# A nanobody against a Tol-pal system-associated acyl-CoA thioesterase

The target is the Tol-pal system-associated acyl-CoA thioesterase from Alphaproteobacteria.

Target sequence: MKPHDFEWPVRVYYEDTDSGGVVYHSIYLNYLERARTEWLRSMGFDQSALARERGLVFAVSRIQVHFLAPARMDDALMITLTLAKQGGASLQLQQQIQRLSDSSVLIRADVRIAMLNGEFRPTRIPPDLLQQTF

Starting nanobody, numbered sequentially along the chain: EVQLVESGGGVVQPGGSLRLSCAASGSIFGIAYMAWYRQAPGKQRELVALIVTEDFIDSADSVKGRFTISRVNAKDTVYLQMNSLRPEDTALYYCYMYVKLRGGARPYWGQGTLVTVSS

A model of the two together, with the target as the first chain:
Amino acid sequence: MKPHDFEWPVRVYYEDTDSGGVVYHSIYLNYLERARTEWLRSMGFDQSALARERGLVFAVSRIQVHFLAPARMDDALMITLTLAKQGGASLQLQQQIQRLSDSSVLIRADVRIAMLNGEFRPTRIPPDLLQQTF
Amino acid sequence: EVQLVESGGGVVQPGGSLRLSCAASGSIFGIAYMAWYRQAPGKQRELVALIVTEDFIDSADSVKGRFTISRVNAKDTVYLQMNSLRPEDTALYYCYMYVKLRGGARPYWGQGTLVTVSS
């Protein structure tokens, strides 16, 4: 059984591709971010309220991406996410982008997101938010 | 509480057909997407087919042309029509839905329905 904590489907649209019909490498970062956003939402994490009421936001502090194979126009993709490590002020995530039709892994990524305060400095993730994640 | 209930599994001869169904129960505000997964003995769970909308459907190459996924939003139900079944399709089939709730959206899994293809 392959462990991962979350998955989110994405279809590649023409706007995501270059003239050769393959996805620009920067667009993969948007796909990865959409999955992280939906993952947090699935745990009841209201990012807008957190930012508005407490001045706290998650931001990517580090990302390492391995581009293994291209996605093309009309591909259906599955973006996966595994929580690899939970720190006091950060989360270490492992993400993949897989093509649904052949299960090939197109992208592997290691992503660290950090909780930032209103001065854009790392701060501890409120404990009340963590009780729903695991 | 949301529960997914699969049905339609069974034993069938090679070349036969089965139709799996899975319905969500409970207080839900909608379902963002639905899927079927399967796990054969000794193998990893794999995606079989996924449906987001009638215009966003895909399936694994191994079942393309033989299996068709569909959804009925009014009944919060997903179907998998399985035709031209082969022994290699023998597996426990799991329903999956990403369900919208009042407090957010969450993934749910069914408990599985067994499909056995043998002569």

All structures and outcomes here are computed, with each verdict resting on a predicted interface and none on an experiment.

## Round 1: position 50

With phenylalanine in place of the binder's Leu50, in CDR2, the design ranks worse. Neither the starting nanobody nor the mutant settles into a reliable position on the target, so contacts cannot explain the decline. The starting design remains the parent sequence.

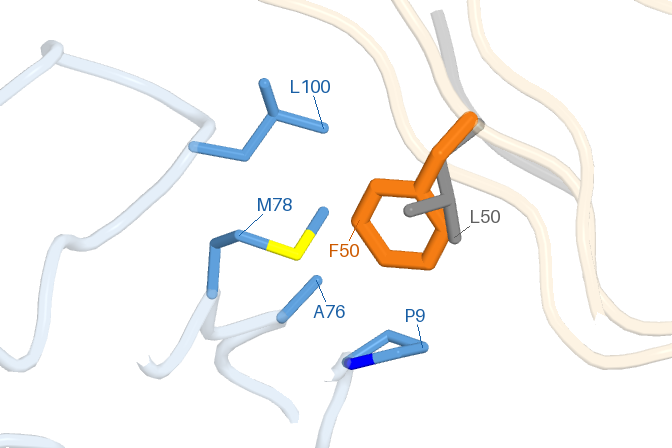
Phenylalanine in place of Leu50, near target Pro9, Ala76, Met78 and Leu100, with the old side chain gray, the new one orange and target residues blue. In every panel, a dashed line is a polar contact in that particular model; the discussion ignores those that don't recur across predictions.

## Round 2: position 55

Tyrosine in place of the binder's Asp55, in CDR2, leaves predicted affinity about the same. The parent's placement is uncertain, and the new aromatic side chain only grazes target Arg11, apparently too lightly to matter. Asp55 stays.

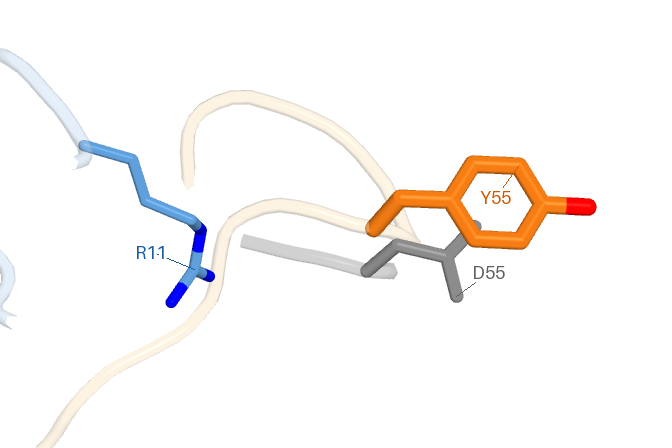
Tyrosine in place of Asp55, with target Arg11.

## Round 3: position 59

Leucine in place of the binder's Ser59, also in CDR2, makes little difference to the ranking. The complex is poorly defined with either residue, so the comparison says little about what this position needs. The parent sequence is unchanged.

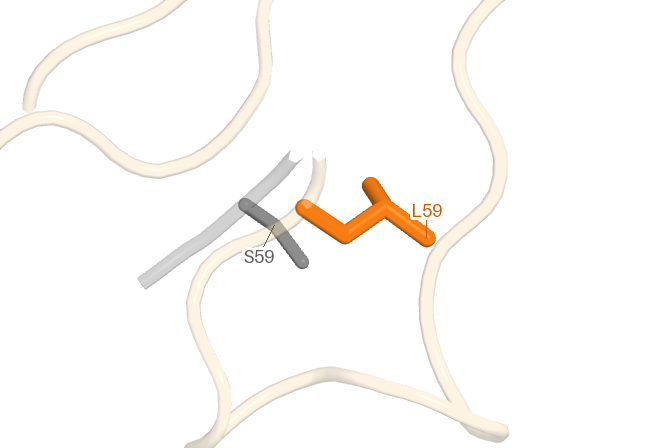
Leucine in place of Ser59, with no target residue near enough to draw.

## Round 4: position 58

Glutamate in place of the binder's Asp58, in CDR2, increases predicted affinity greatly. Where there was no dependable binding geometry, Glu58 now lies against target Ala76, Leu100 and Ser101. Both side chains are acidic, but glutamate is longer by one methylene group, which plausibly lets it cover the nonpolar surface while keeping its charge exposed. This mutant becomes the parent sequence.

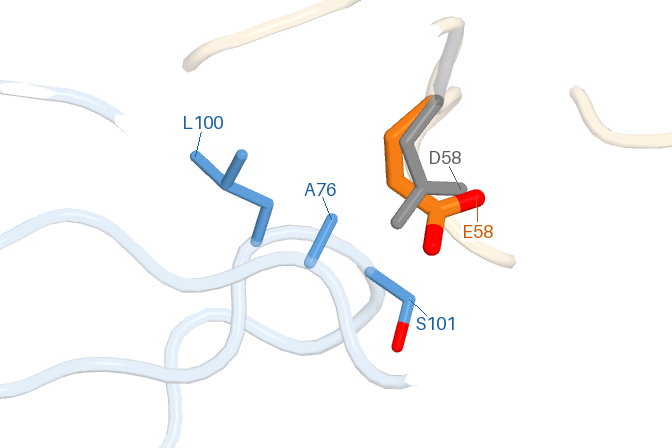
Glutamate in place of Asp58, with target Ala76, Leu100 and Ser101.

## Round 5: position 103

The design with glutamate in place of the binder's Gly103, in CDR3, is inferior by the score. Glycine brushes target Ser42, Gly44 and Gln132, whereas glutamate holds no lasting contact. A charged side chain may be hard to accommodate where the loop approaches the target. Gly103 is retained.

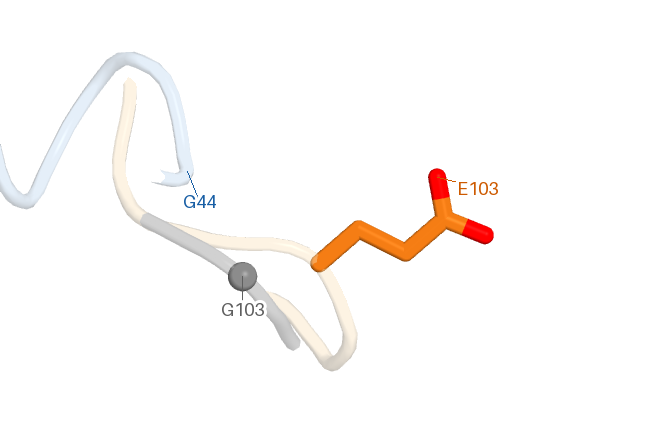
Glutamate in place of Gly103, with target Gly44.

## Round 6: position 103

Asparagine in place of the binder's Gly103 decreases predicted affinity. The light contacts with target Ser42, Gly44 and Gln132 again disappear. Since asparagine is neutral, charge alone cannot account for both results, and the site may be unsuited to polar side chains that find no partner. The parent sequence stands.

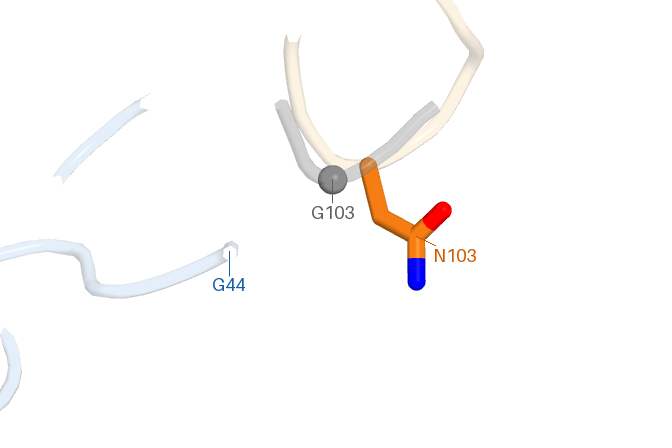
Asparagine in place of Gly103, with target Gly44.

## Round 7: position 58

With lysine in place of the binder's Glu58, the design ranks far worse. Glutamate rests against target Ala76, Leu100 and Ser101, but with lysine the nanobody no longer has a well-defined placement. Lysine has methylene groups to spare, so reach alone is evidently insufficient. The reversed charge or extra length may be responsible, although Glu58 has no salt bridge to the target to lose. Glu58 is kept.

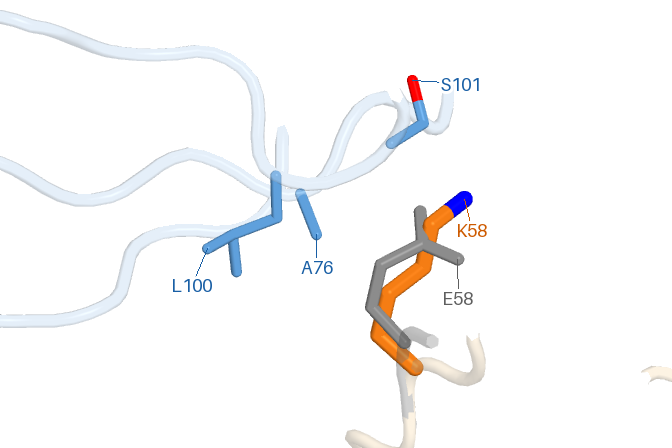
Lysine in place of Glu58, with target Ala76, Leu100 and Ser101.

## Round 8: positions 56, 58 and 98

The binder receives tryptophan in place of Phe56 and aspartate in place of Glu58 in CDR2, with glutamine in place of Tyr98 in CDR3. Predicted affinity decreases sharply.

In the parent, Phe56 covers target Pro9, Val10, Arg11 and Ala76, Glu58 meets Ala76, Leu100 and Ser101, and Tyr98 leans on Phe6 and Trp8. The mutant cannot be placed reliably. Enlarging one ring, shortening the acid and removing another ring could each disturb the fit, and this round cannot separate them. None is carried forward.

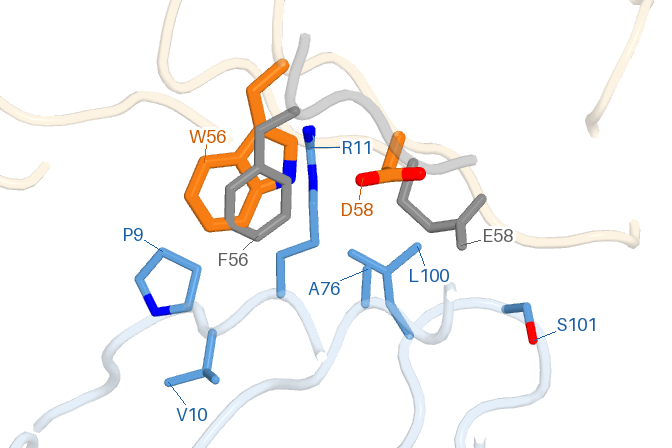
Tryptophan in place of Phe56 and aspartate in place of Glu58, with target Pro9, Val10, Arg11, Ala76, Leu100 and Ser101.

## Round 9: position 32

Leucine in place of the binder's Ala32, in CDR1, is superior by the score. Alanine has no persistent contact with the target, while leucine reaches Trp8 and Pro9, whose rings suit a branched hydrocarbon side chain. This added nonpolar contact is a likely source of the gain. Elsewhere, binder Lys100 acquires a salt bridge to target Glu38 and touches Ser42, though it also comes near the like charge of Arg41. Leu32 joins the parent sequence.

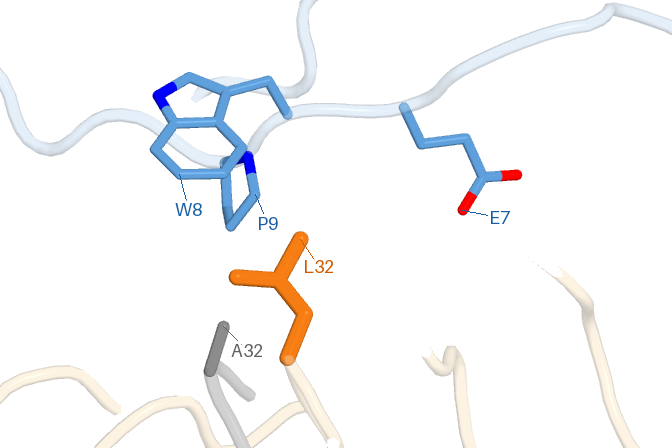
Leucine in place of Ala32, with target Glu7, Trp8 and Pro9.

## Round 10: positions 29, 33 and 100

The binder takes aspartate in place of Phe29 and phenylalanine in place of Tyr33 in CDR1, with leucine in place of Lys100 in CDR3. Together they increase predicted affinity.

Position 29 makes no consistent target contact in either form. Phe33 lacks the tyrosine's hydrogen bond to target Glu7 but lies against that residue, while still meeting Pro9 and Met78. Binder Leu100 gives up the salt bridge to target Glu38, escapes the repulsion from Arg41, stays beside Ser42 and gains contact with Phe6 and Trp8. Nonpolar packing may outweigh the lost polar bonds, but no single mutation can be credited. All three enter the parent sequence.

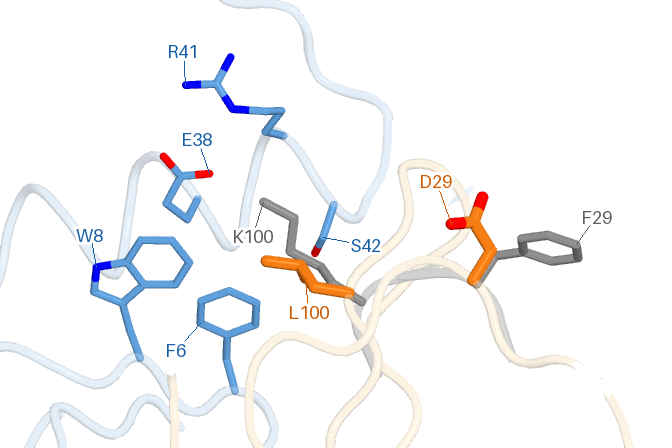
Leucine in place of Lys100 and aspartate in place of Phe29, with target Phe6, Trp8, Glu38, Arg41 and Ser42.

## Round 11: positions 55, 99 and 103

With serine in place of Asp55 in CDR2, and isoleucine in place of Val99 and proline in place of Gly103 in CDR3, the binder ranks about level with its parent.

Position 55 still skims target Arg11, and position 99 remains unengaged. Proline rests against target Met43, where glycine only brushed Ser42. Binder Tyr98 gains contact with target Phe6 as binder Leu100 loses Trp8, so gains and losses may cancel. The mutations are not adopted.

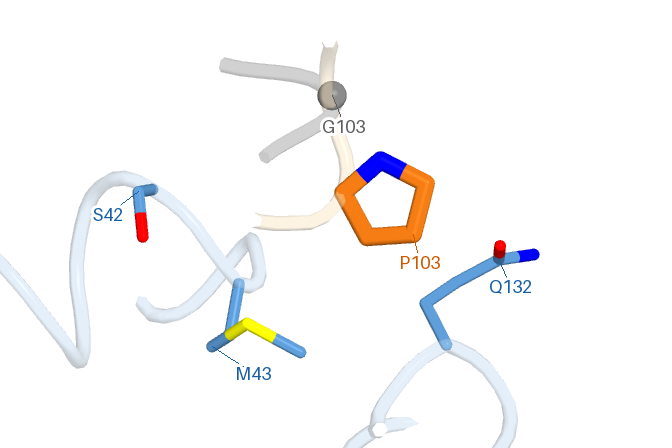
Proline in place of Gly103, with target Ser42, Met43 and Gln132.

## Round 12: positions 30, 55 and 103

Serine in place of the binder's Gly30 in CDR1, serine in place of Asp55 and proline in place of Gly103 leave predicted affinity essentially unchanged. Neither residue at position 30 engages the target, and position 55 keeps its slight touch on Arg11. Proline adds a glancing contact with target Met43 to the one with Ser42, and binder Tyr98 again reaches target Phe6. These additions bring no evident benefit, and the parent sequence is retained.

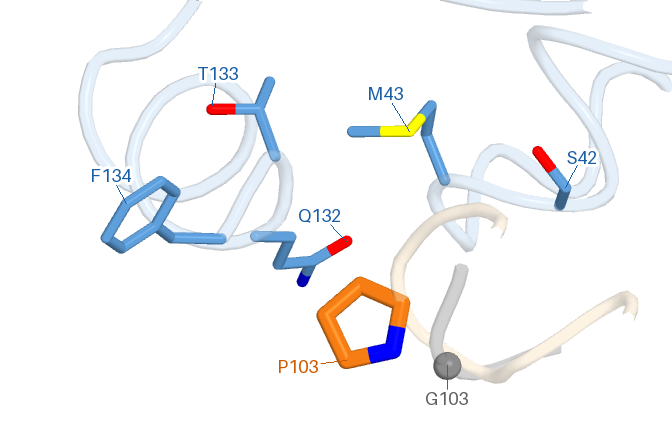
Proline in place of Gly103, with target Ser42, Met43, Gln132, Thr133 and Phe134.

## Round 13: position 58

Aspartate in place of the binder's Glu58 is far inferior by the score. The shorter acid still meets target Ala76 and Leu100, but exchanges packing against Ser101 for a hydrogen bond to its backbone. Binder Leu100 also loses target Trp8.

These modest changes do not fully explain so large a fall. Still, the result mirrors round 4 and suggests that glutamate's length helps set the nanobody's position, an advantage the new hydrogen bond does not replace. Glu58 stays.

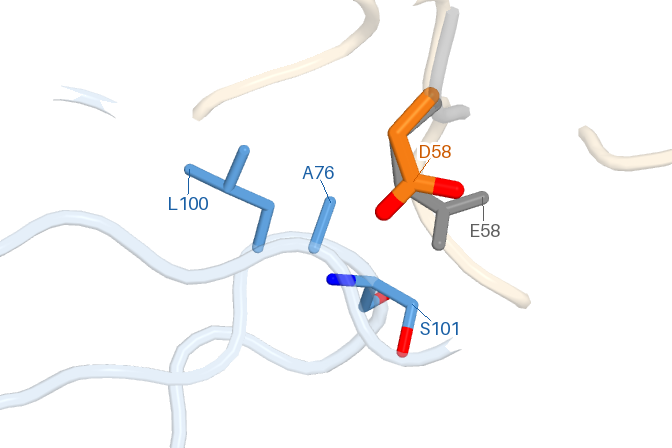
Aspartate in place of Glu58, with target Ala76, Leu100 and Ser101.

## Round 14: position 103

On its own, proline in place of the binder's Gly103 leaves the ranking much as it is. Glycine grazes target Ser42, and proline extends this faint contact to Met43 and Gln132. Binder Tyr98 gains target Phe6, while binder Leu100 loses Trp8. Glycine's flexibility thus seems dispensable: a compact nonpolar ring is tolerated where two polar side chains ranked worse in an earlier parent. With no gain, Gly103 remains.

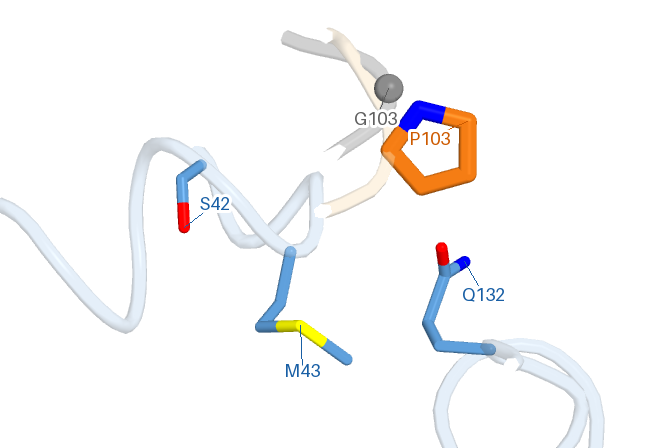
Proline in place of Gly103, with target Ser42, Met43 and Gln132.

## Round 15: position 101

Predicted affinity decreases with threonine in place of the binder's Leu101, in CDR3. Leucine's marginal contact with target Ser42 vanishes, and the effects spread. Binder Leu100 loses target Phe6 and Trp8, and binder Leu32 loses Pro9, although binder Tyr98 gains Phe6. Leu101 may help hold the loop so that its neighbor can reach the aromatic patch. It is kept.

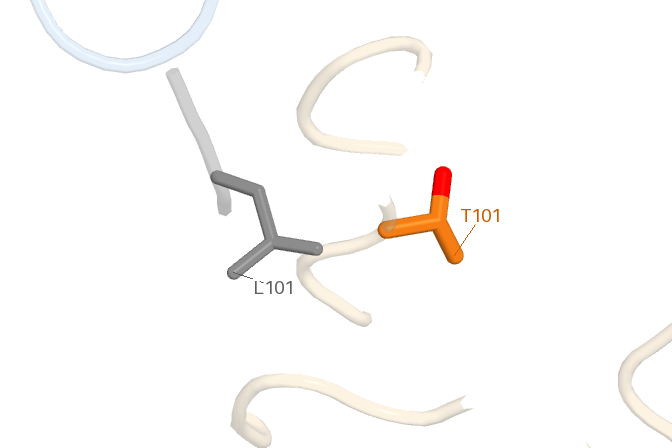
Threonine in place of Leu101, with the old binder laid onto the new pose and no target residue near enough to draw.

## Round 16: position 55

Serine in place of the binder's Asp55, with no other mutation, is equivalent by the score. Both residues make only fleeting contact with target Arg11. An acid near an arginine might suggest a useful attraction, but removing the charge has no clear cost. The parent sequence keeps Asp55.

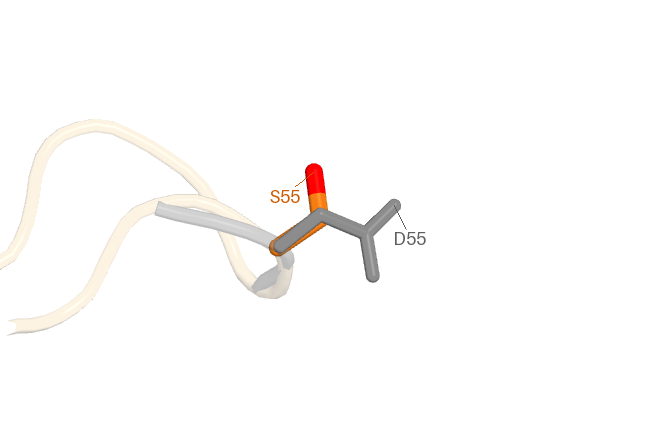
Serine in place of Asp55, with no target residue near enough to draw.

## Round 17: position 96

Asparagine in place of the binder's Tyr96, in CDR3, ranks far worse. Tyrosine forms a hydrogen bond to target Glu7, while asparagine, also a potential donor, is probably too short to reach. Binder Leu32 loses target Pro9 and binder Leu100 loses Phe6 and Trp8, and a new contact between binder Tyr98 and target Phe6 does not compensate. Tyr96 appears to provide both a polar anchor and support for the surrounding packing, and it stays.

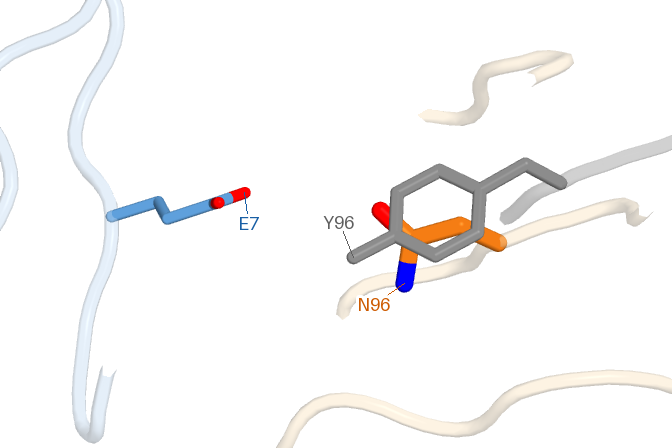
Asparagine in place of Tyr96, with target Glu7.

## Round 18: position 59

With valine in place of the binder's Ser59, predicted affinity decreases steeply. Serine lightly touches target Ser101, and valine has no stable contact. Neighboring binder Glu58 loses target Leu100 and Ser101, and binder Leu32 loses Pro9. Binder Tyr98 gains contact with target Phe6 and a hydrogen bond to the Asp5 backbone, which suggests a shifted nanobody.

The branched side chain may disturb the segment that presents Glu58. Leucine's lack of effect in round 3 is compatible with this, since that parent had no settled interface to disturb. Ser59 is retained.

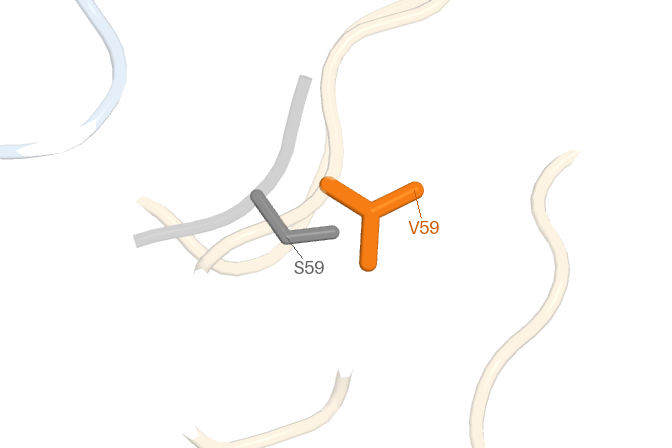
Valine in place of Ser59, with no target residue near enough to draw.

## The resulting design

The best design is the parent sequence from round 10, carrying Asp29, Leu32, Phe33, Glu58 and Leu100. It ranks far better than the starting nanobody, and its interface is predicted with confidence.

Final sequence: EVQLVESGGGVVQPGGSLRLSCAASGSIDGILFMAWYRQAPGKQRELVALIVTEDFIESADSVKGRFTISRVNAKDTVYLQMNSLRPEDTALYYCYMYVLLRGGARPYWGQGTLVTVSS

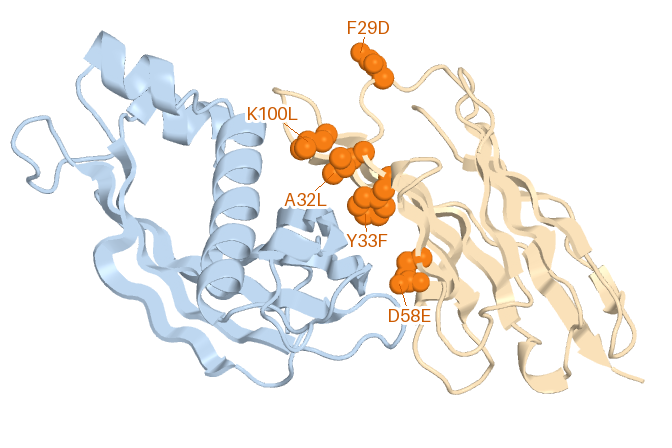
The whole final complex, with the target pale blue, the binder pale orange and side chains that differ from the start as orange spheres.

## What the target wants from a binder

The predictions favor nonpolar coverage of the target strand running from Phe6 to Arg11. Binder Leu32 meets Trp8 and Pro9, Phe33 meets Glu7, Pro9 and Met78, and Phe56 spans Pro9 to Arg11 and Ala76. Binder Leu100 covers Phe6, Trp8 and the helical Ser42, with Val52 and Ala105 filling in at Pro9 and Phe6. Among these, only Leu32 has its benefit shown in isolation.

Polar bonds accompany this packing. Target Glu7 favors a long donor such as binder Tyr96, and its backbone bonds to binder Tyr98. The backbones of binder Ile57, Asp61 and Gly104 bond to target Arg11, Ser101 and Ser42, respectively.

Beside target Ala76, Leu100 and Ser101, the predictions strongly prefer glutamate at binder position 58 to aspartate or lysine, while binder Leu47 and Leu50 add nonpolar contact with target Leu100. They also favor preserving binder Ser59 and Leu101, which touch the target only lightly but seem to support their neighbors. Valine at 59, asparagine at 96, threonine at 101 and glutamate or asparagine at 103 are best avoided. Serine at 55 and proline at 103 are tolerated, with no predicted gain.